Designing a minibinder against an ASCH domain-containing protein from Cyanophyceae

Target sequence: MEINYPTNLKAISIHAPFAYAICLGLKREEYRTQPTKRRGWVLVHASLSKASDEYFTTYNINPSTVKRGAIIGAVKINGCTGSVGNWAYQLDTPVLFEQPIEEVKGKQAIFWGANSQELQFAFTLASQQIAKFLNTKELS

Starting binder sequence: ERFELERFKSRREMFRYLFRLFRELQQRIQANGFTEESEELLQRIQRLYREYARSADEEDRQQ

Modelled complex:
């Protein structure tokens, strides 16, 4: 049994306050110590970590509405600025999914792909939500 | 609201059912574009996937 999933699609794991801020369009940069040449769509995965939870109030995000261990949305990377040790991935076209894809464990890499049939199905669902967003945006 | 997947005897059978629904969704979108019917099917698939994923997590916690 095979799923036709987008093999180049990757996810990035981010602490929940920043993950939600990104998908809501409140935060337009993601900071990392390494640069990236990746451009286009990436899935935003809210990690299980609670380390940055004080930042929910900064973005007026209600913590009770948050899903963790979940693909909550997507965003496009359109650039990378900065210098050695301090890089900002430039983001646009944020999407917050109406139905987050829950029960998804993150991976150690900055950008990680689907290495199981279940995760491939999850990525395929996420790509359909991106396609739906683009179709709705075109019609509005 | 238990759960179209409850009738299946294994997680493999549950996943096969989800896969068939997703194939149907892709065919409908290809033939008719994004419609109210395809939206409803997508939302159904996502609800069922959440149930499928929760069942795996519950089994792992119990073992």
């Amino acid at each position: 049994m095979e799923i036709n999933y987008p093999t180049n699609l990757k996810a990035i794991s981010i602490h929940a306050p920043f993950a939600y801020a990104i998908c809501l369009g409140l935060k337009r940069e993601e900071y990392r110590t390494q640069p990236t040449k990746r451009r286009g769509w990436v899935l935003v995965h809210a990690s299980l970590s609670k380390a940055s939870d004080e930042y929910f109030t900064t973005y007026n995000i209600n913590p009770s509405t948050v899903k963790r261990g979940a693909i909550i949305g997507a965003v496009k990377i359109n650039g990378c600025t900065g210098s050695v040790g301090n890089w900002a991935y430039q983001l646009d076209t944020p999407v917050l999914f109406e139905q987050p894809i829950e029960e998804v464990k993150g991976k150690q890499a900055i950008f990680w792909g689907a290495n199981s049939q279940e995760l491939q199905f999850a990525f395929t669902l996420a790509s359909q939500q991106i396609a739906k967003f683009l179709n709705t945006k075109e019609l509005s | 609201e238990r759960f179209e997947l409850e009738r299946f005897k294994s997680r493999r059978e549950m996943f096969r059912y989800l896969f068939r629904l997703f194939r149907e969704l892709q065919q409908r979108i290809q033939a008719n574009g994004f419609t109210e019917e395809s939206e409803e099917l997508l939302q159904r698939i996502q609800r069922l996937y959440r149930e499928y994923a929760r069942s795996a997590d519950e089994e792992d916690r119990q073992q």

Nothing here was measured in the laboratory: all structures and all effects on binding are computed predictions.

Candidate 1. The starting binder, which served as the first baseline, received two mutations in its second helix, Glu39→Trp and Leu42→Gly. Neither old residue had known partners, because the baseline could not be placed reliably on the target. Predicted binding was essentially unchanged, and the placement stayed uncertain. Adding a large aromatic ring while removing a nearby aliphatic side chain brought no net benefit, so the pair was dropped.

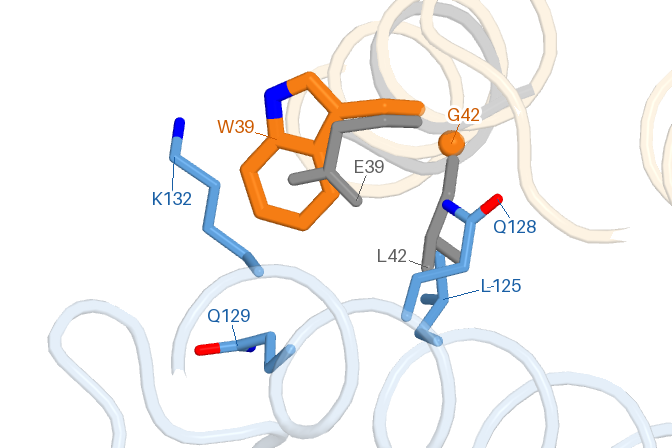
Glu39→Trp and Leu42→Gly near target Leu125, Gln128, Gln129 and Lys132, with the old binder laid onto the new pose (old side chains gray, new ones orange, target residues blue). Here and below, any dashes link polar atoms that lie close in one sampled model; the description keeps to bonds found in a majority of the models.

Candidate 2. Tyr52→Glu exchanged an aromatic residue of the second helix, again without known partners, for an acid. The candidate scored about level with the baseline and was set aside. With neither version convincingly docked, the tie said little about what this position preferred.

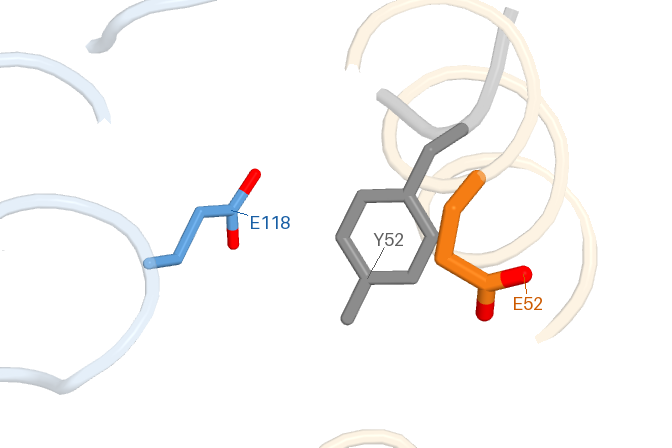
Tyr52→Glu, shown with target Glu118.

Candidate 3. Tyr49→Val shortened another tyrosine of that helix whose contacts were undefined. The modelled interaction got weaker, and tyrosine stayed. No dependable contacts explained the loss, although valine offers less surface for burial and is less comfortable in a helix.

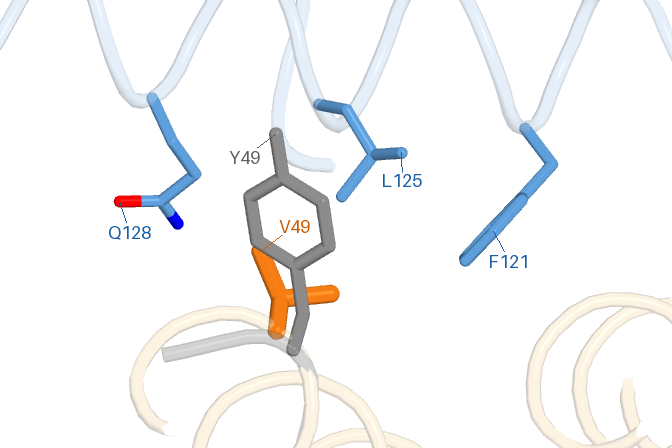
Tyr49→Val near target Phe121, Leu125 and Gln128, with the old binder laid onto the new pose.

Candidate 4. Phe15→Tyr and Leu18→Pro altered two hydrophobic residues in the first helix, neither with an established partner. This candidate ranked worse and still lacked a trustworthy placement. Proline has no backbone NH and may have disrupted the helix, but its effect could not be separated from that of the added hydroxyl.

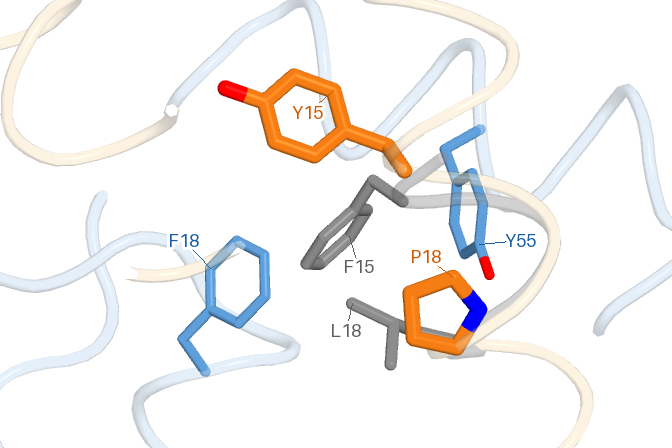
Phe15→Tyr and Leu18→Pro near target Phe18 and Tyr55, with the old binder laid onto the new pose.

Candidate 5. Arg50→Ile removed a positive charge from the second helix, while Asp57→Glu lengthened an acid farther along it. The contacts of both old residues were unknown. The ranking hardly moved, the docking remained unresolved, and neither mutation was kept.

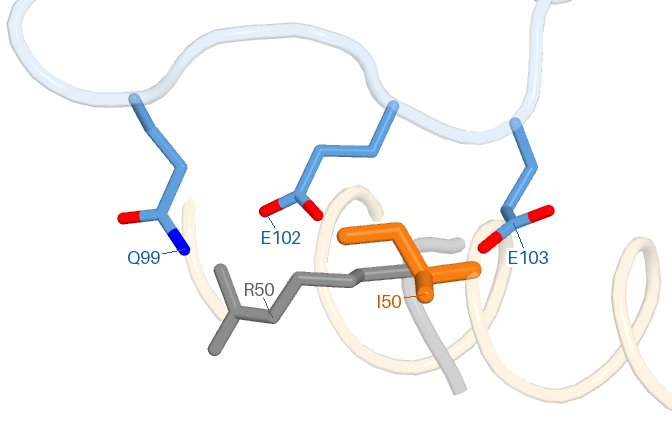
Arg50→Ile, shown with target Gln99, Glu102 and Glu103.

Candidate 6. In the first helix, Arg16→Tyr replaced a charged residue of uncertain contacts with an aromatic one. Predicted binding stayed about the same. The extra ring did not settle the binder onto any site, and arginine was retained.

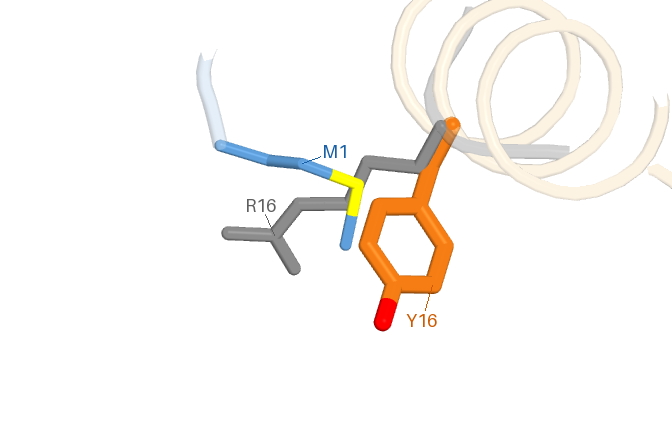
Arg16→Tyr, shown with target Met1.

Candidate 7. Arg7→Gly removed a side chain with no assigned partner from a loop near the binder's N-terminus. The candidate roughly tied with the baseline and was not adopted. Losing a charge and loosening the backbone here left the placement as doubtful as before.

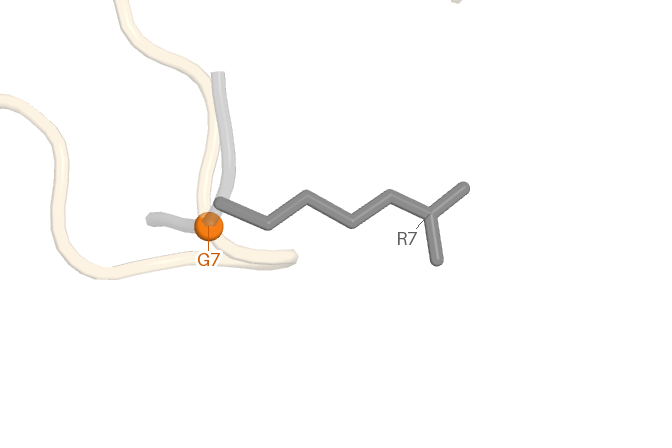
Arg7→Gly, with no target residue close enough to be drawn.

Candidate 8. Arg23→Leu in the first helix came together with Phe34→Leu in the loop between the helices. Neither old residue had reliable contacts. The pair scored below the baseline and was discarded. The binder was still not firmly placed, and this comparison alone could not apportion the loss.

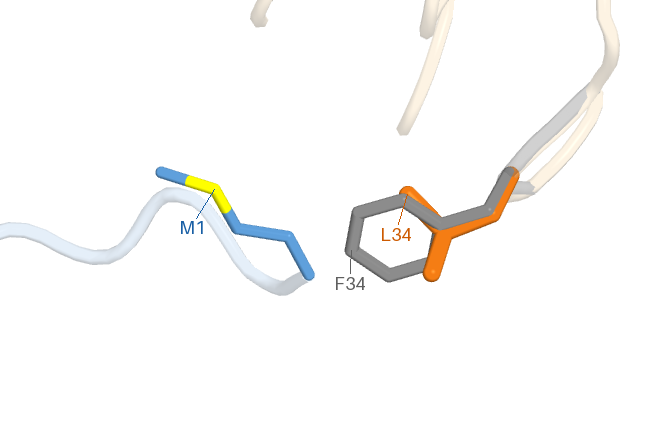
Phe34→Leu near target Met1, with the old binder laid onto the new pose.

Candidate 9. Arg54→Gly stripped a basic side chain, its partners also undetermined, from the second helix. The modelled interaction was much the same, so the baseline stood. Glycine usually destabilizes a helix, but such a cost may be hard to detect in a binder that has no settled position.

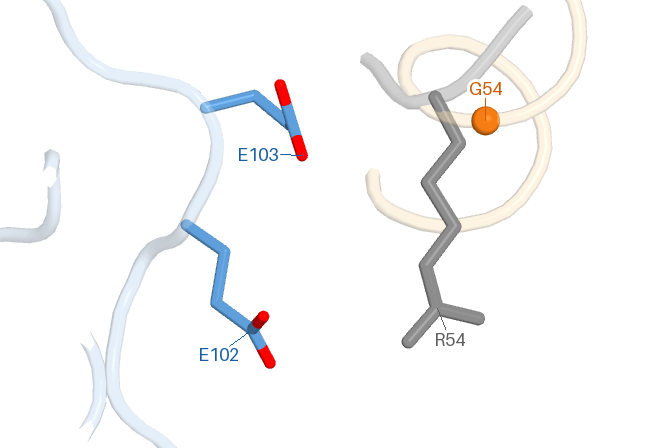
Arg54→Gly, shown with target Glu102 and Glu103.

Candidate 10. Phe34→Leu was tried alone, on the same baseline with its undefined contacts. Predicted binding was weaker, and the docking was again uncertain. This mutation was therefore enough to cause a loss without Arg23→Leu. The loop seemed to prefer the larger, flat ring, and phenylalanine stayed.

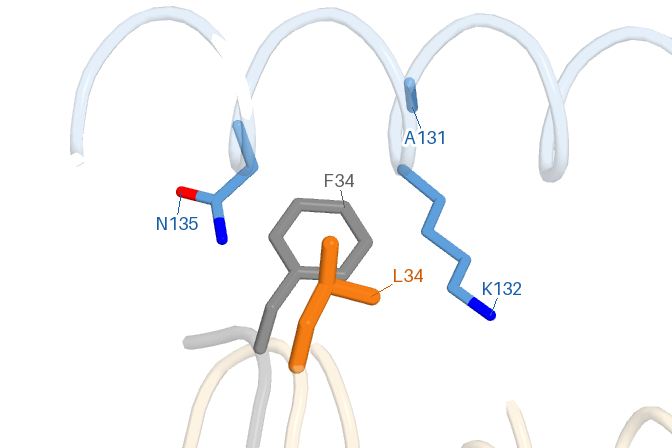
Phe34→Leu, shown with target Ala131, Lys132 and Asn135.

Candidate 11. Glu39→Gln neutralized an acid in the second helix that had no established contact. The candidate ranked worse and was dropped. Since the two side chains are similar in shape, the charge may have been useful, but no reliable structure showed how.

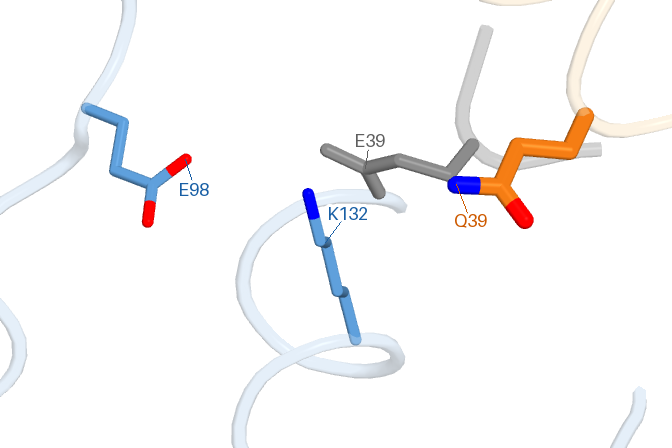
Glu39→Gln, shown with target Glu98 and Lys132.

Candidate 12. Phe19→Gln put a neutral polar side chain into the first helix, replacing a ring whose partners were unknown. Predicted binding was far stronger, and this became the baseline. The binder now had a credible position on the target, with Gln19 lying against target Phe121. That contact alone did not explain so large a gain. Possibly the rigid ring had obstructed the approach of the helix, whereas flexible glutamine could fit beside the target's own ring.

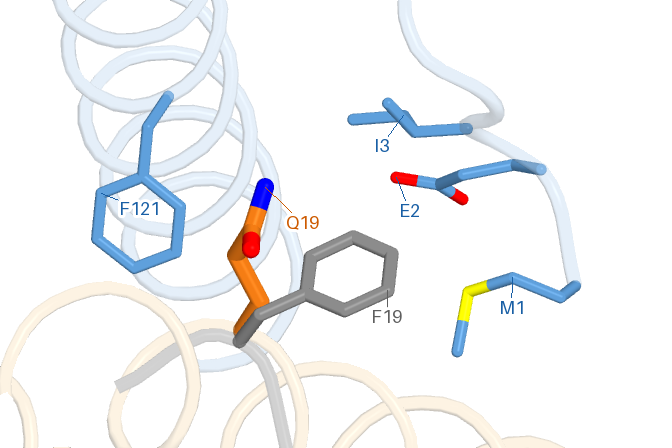
Phe19→Gln, shown with target Met1, Glu2, Ile3 and Phe121.

Candidate 13. Gln19→Asp changed the residue that now rested on target Phe121. The candidate scored far below the baseline, and Gln19 stayed. The binder could no longer be placed with confidence, so polarity alone was evidently insufficient. Aspartate is shorter, charged and a poorer helix former, and it probably suited the surroundings of an aromatic ring much less well.

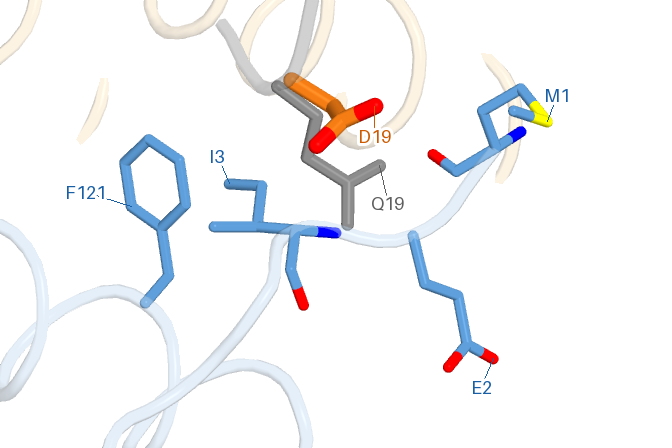
Gln19→Asp, shown with target Met1, Glu2, Ile3 and Phe121.

Candidate 14. Phe22→Asn replaced a first-helix residue that lay across target Phe121, Thr124, Leu125 and Gln128. The modelled interaction got weaker, and the mutation was rejected. Asn22 reached only target Phe121, and binder Gln19 lost its own contact with that ring. A short polar side chain was probably unable to cover this largely hydrophobic stretch of target helix.

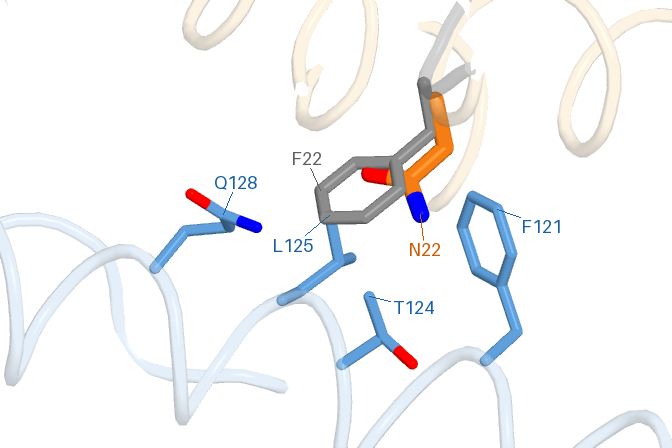
Phe22→Asn, shown with target Phe121, Thr124, Leu125 and Gln128.

Candidate 15. Phe15→Tyr was combined with Phe34→Glu. In the baseline, Phe15 touched target Gln117, Glu118 and Phe121, while Phe34 lay against target Ala131, Lys132 and Asn135. The candidate ranked far worse, and both phenylalanines were kept. No dependable placement survived. The two rings had held opposite ends of one target helix, and making both positions more polar may have loosened that grip, though either mutation could have dominated.

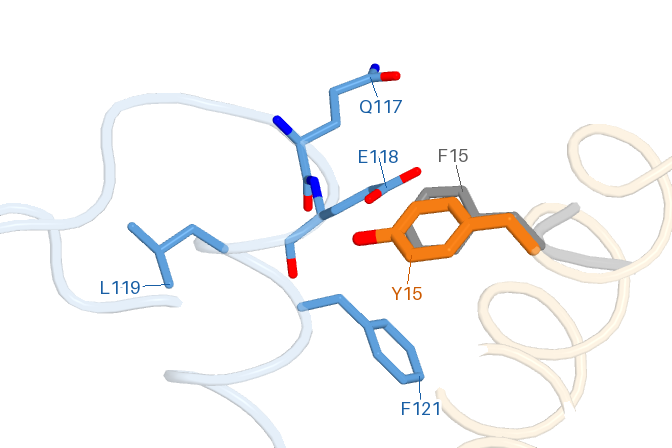
Phe15→Tyr near target Gln117, Glu118, Leu119 and Phe121, with the variant laid onto the earlier design's pose.

Candidate 16. Gln46→Thr shortened a second-helix residue that touched target Gln99. The candidate scored far above the baseline and replaced it, carrying Gln19 and Thr46 forward. Threonine touched the same target residue, so the contacts did not account for the gain. Its compact side chain may have let the helix sit more comfortably against this target loop.

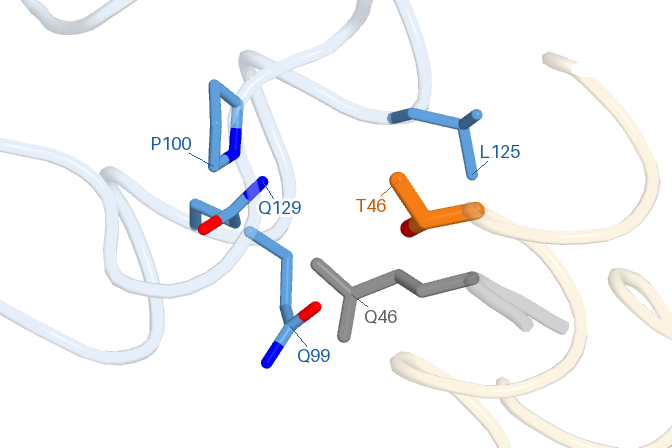
Gln46→Thr, shown with target Gln99, Pro100, Leu125 and Gln129.

Candidate 17. Phe15→Val and Leu25→Ser made two first-helix residues smaller. Phe15 had contacted target Gln117, Glu118 and Phe121, whereas Leu25 only grazed target Gln128. Predicted binding was far weaker, and neither mutation was kept. Val15 retained only target Gln117, and Ser25 formed a hydrogen bond to target Gln128.

The rest of the interface shifted too. Binder Tyr49 gained a contact with target Glu118 and a hydrogen bond to the backbone of target Glu103. Binder Tyr52 moved against target Phe121 but lost its hydrogen bond to target Glu118. Binder Phe22 parted from target Gln128, and binder Ile45 from target Phe121. The new hydrogen bonds apparently could not repay the lost packing, although the two mutations were not tested separately.

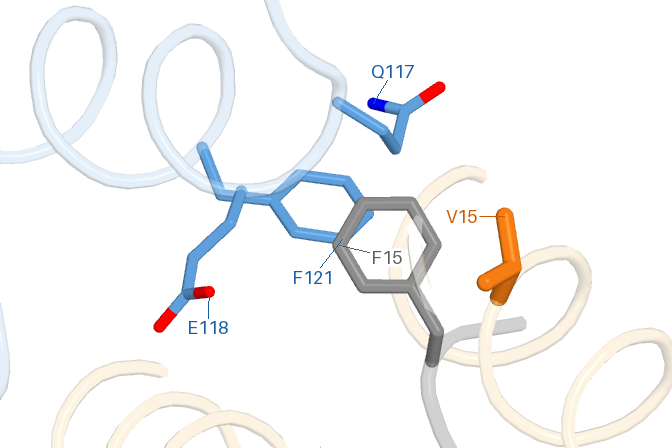
Phe15→Val, shown with target Gln117, Glu118 and Phe121.

Candidate 18. Phe22→Met in the first helix was paired with Gln43→Ala in the second. Phe22 had covered target Phe121, Thr124, Leu125 and Gln128, and Gln43 had rested against target Gln99. The modelled interaction got stronger, and both mutations were kept. Met22 gave up target Gln128, held the other partners and added target Ile3, while Ala43 only brushed target Gln99. Binder Arg23 now met target Glu2, and binder Gln26 touched target Ile3 and hydrogen-bonded to the backbone of target Asn4.

Unlike asparagine, methionine preserved a long nonpolar side chain at position 22, and its flexibility may have helped the helix approach the target's N-terminus. Alanine may also have helped by stabilizing the second helix, so neither mutation could take sole credit.

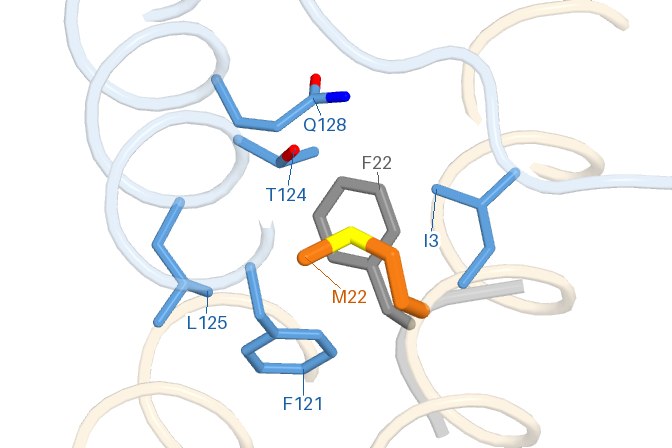
Phe22→Met, shown with target Ile3, Phe121, Thr124, Leu125 and Gln128.

Candidate 18 was the best design overall. It carried Phe19→Gln, Phe22→Met, Gln43→Ala and Gln46→Thr, ranked far better than the start and had a confidently predicted interface.

Final binder sequence: ERFELERFKSRREMFRYLQRLMRELQQRIQANGFTEESEELLARITRLYREYARSADEEDRQQ

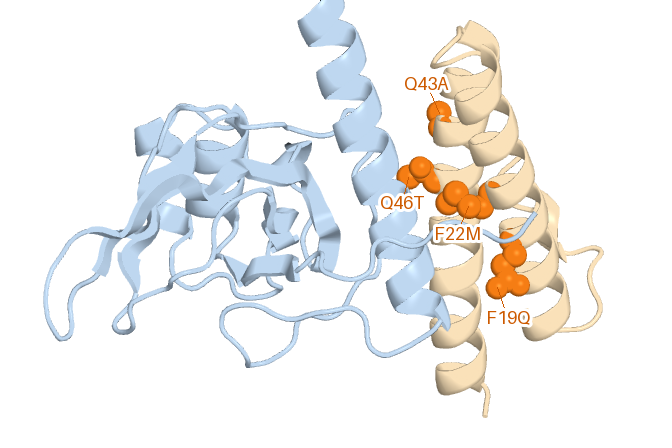
The whole final complex, with the target pale blue, the binder pale orange and the side chains that differ from the start as orange spheres.

For this target, the predictions favored hydrophobic coverage of the helix bearing Phe121 and Leu125. Binder Phe15, Leu18, Met22, Ile45 and Tyr49 gathered around that patch, while binder Phe34 held the far end of the helix near target Lys132. Position 22 did best with a long nonpolar side chain, and aromatic rings were preferred at 34 and 49, and probably at 15. The clearest gains came from neutral, flexible glutamine at binder position 19, beside target Ile3 and Phe121, and compact threonine at 46, beside target Gln99 and Ile101.

Polar contacts lined the edges of the final model. Binder Gln26 hydrogen-bonded to the backbone of target Asn4, and binder Tyr52 to target Glu118. Binder Arg50 and Arg54 formed salt bridges with the target's acidic Glu102–Glu103 loop, and binder Glu39 lay against target Lys132. These pairings were chemically sensible but less well supported, since replacements at 50, 52 and 54 made little difference while the binder was still unplaced. Binder Asp57 remained close to target Glu103, a possible repulsion.

The predictions disfavored phenylalanine or aspartate at binder position 19, asparagine at 22, leucine at 34, glutamine at 39 and valine at 49. They also went against combinations that put proline into the first helix, made both Phe15 and Phe34 more polar, or shrank Phe15 and Leu25 together, even when new hydrogen bonds appeared in return.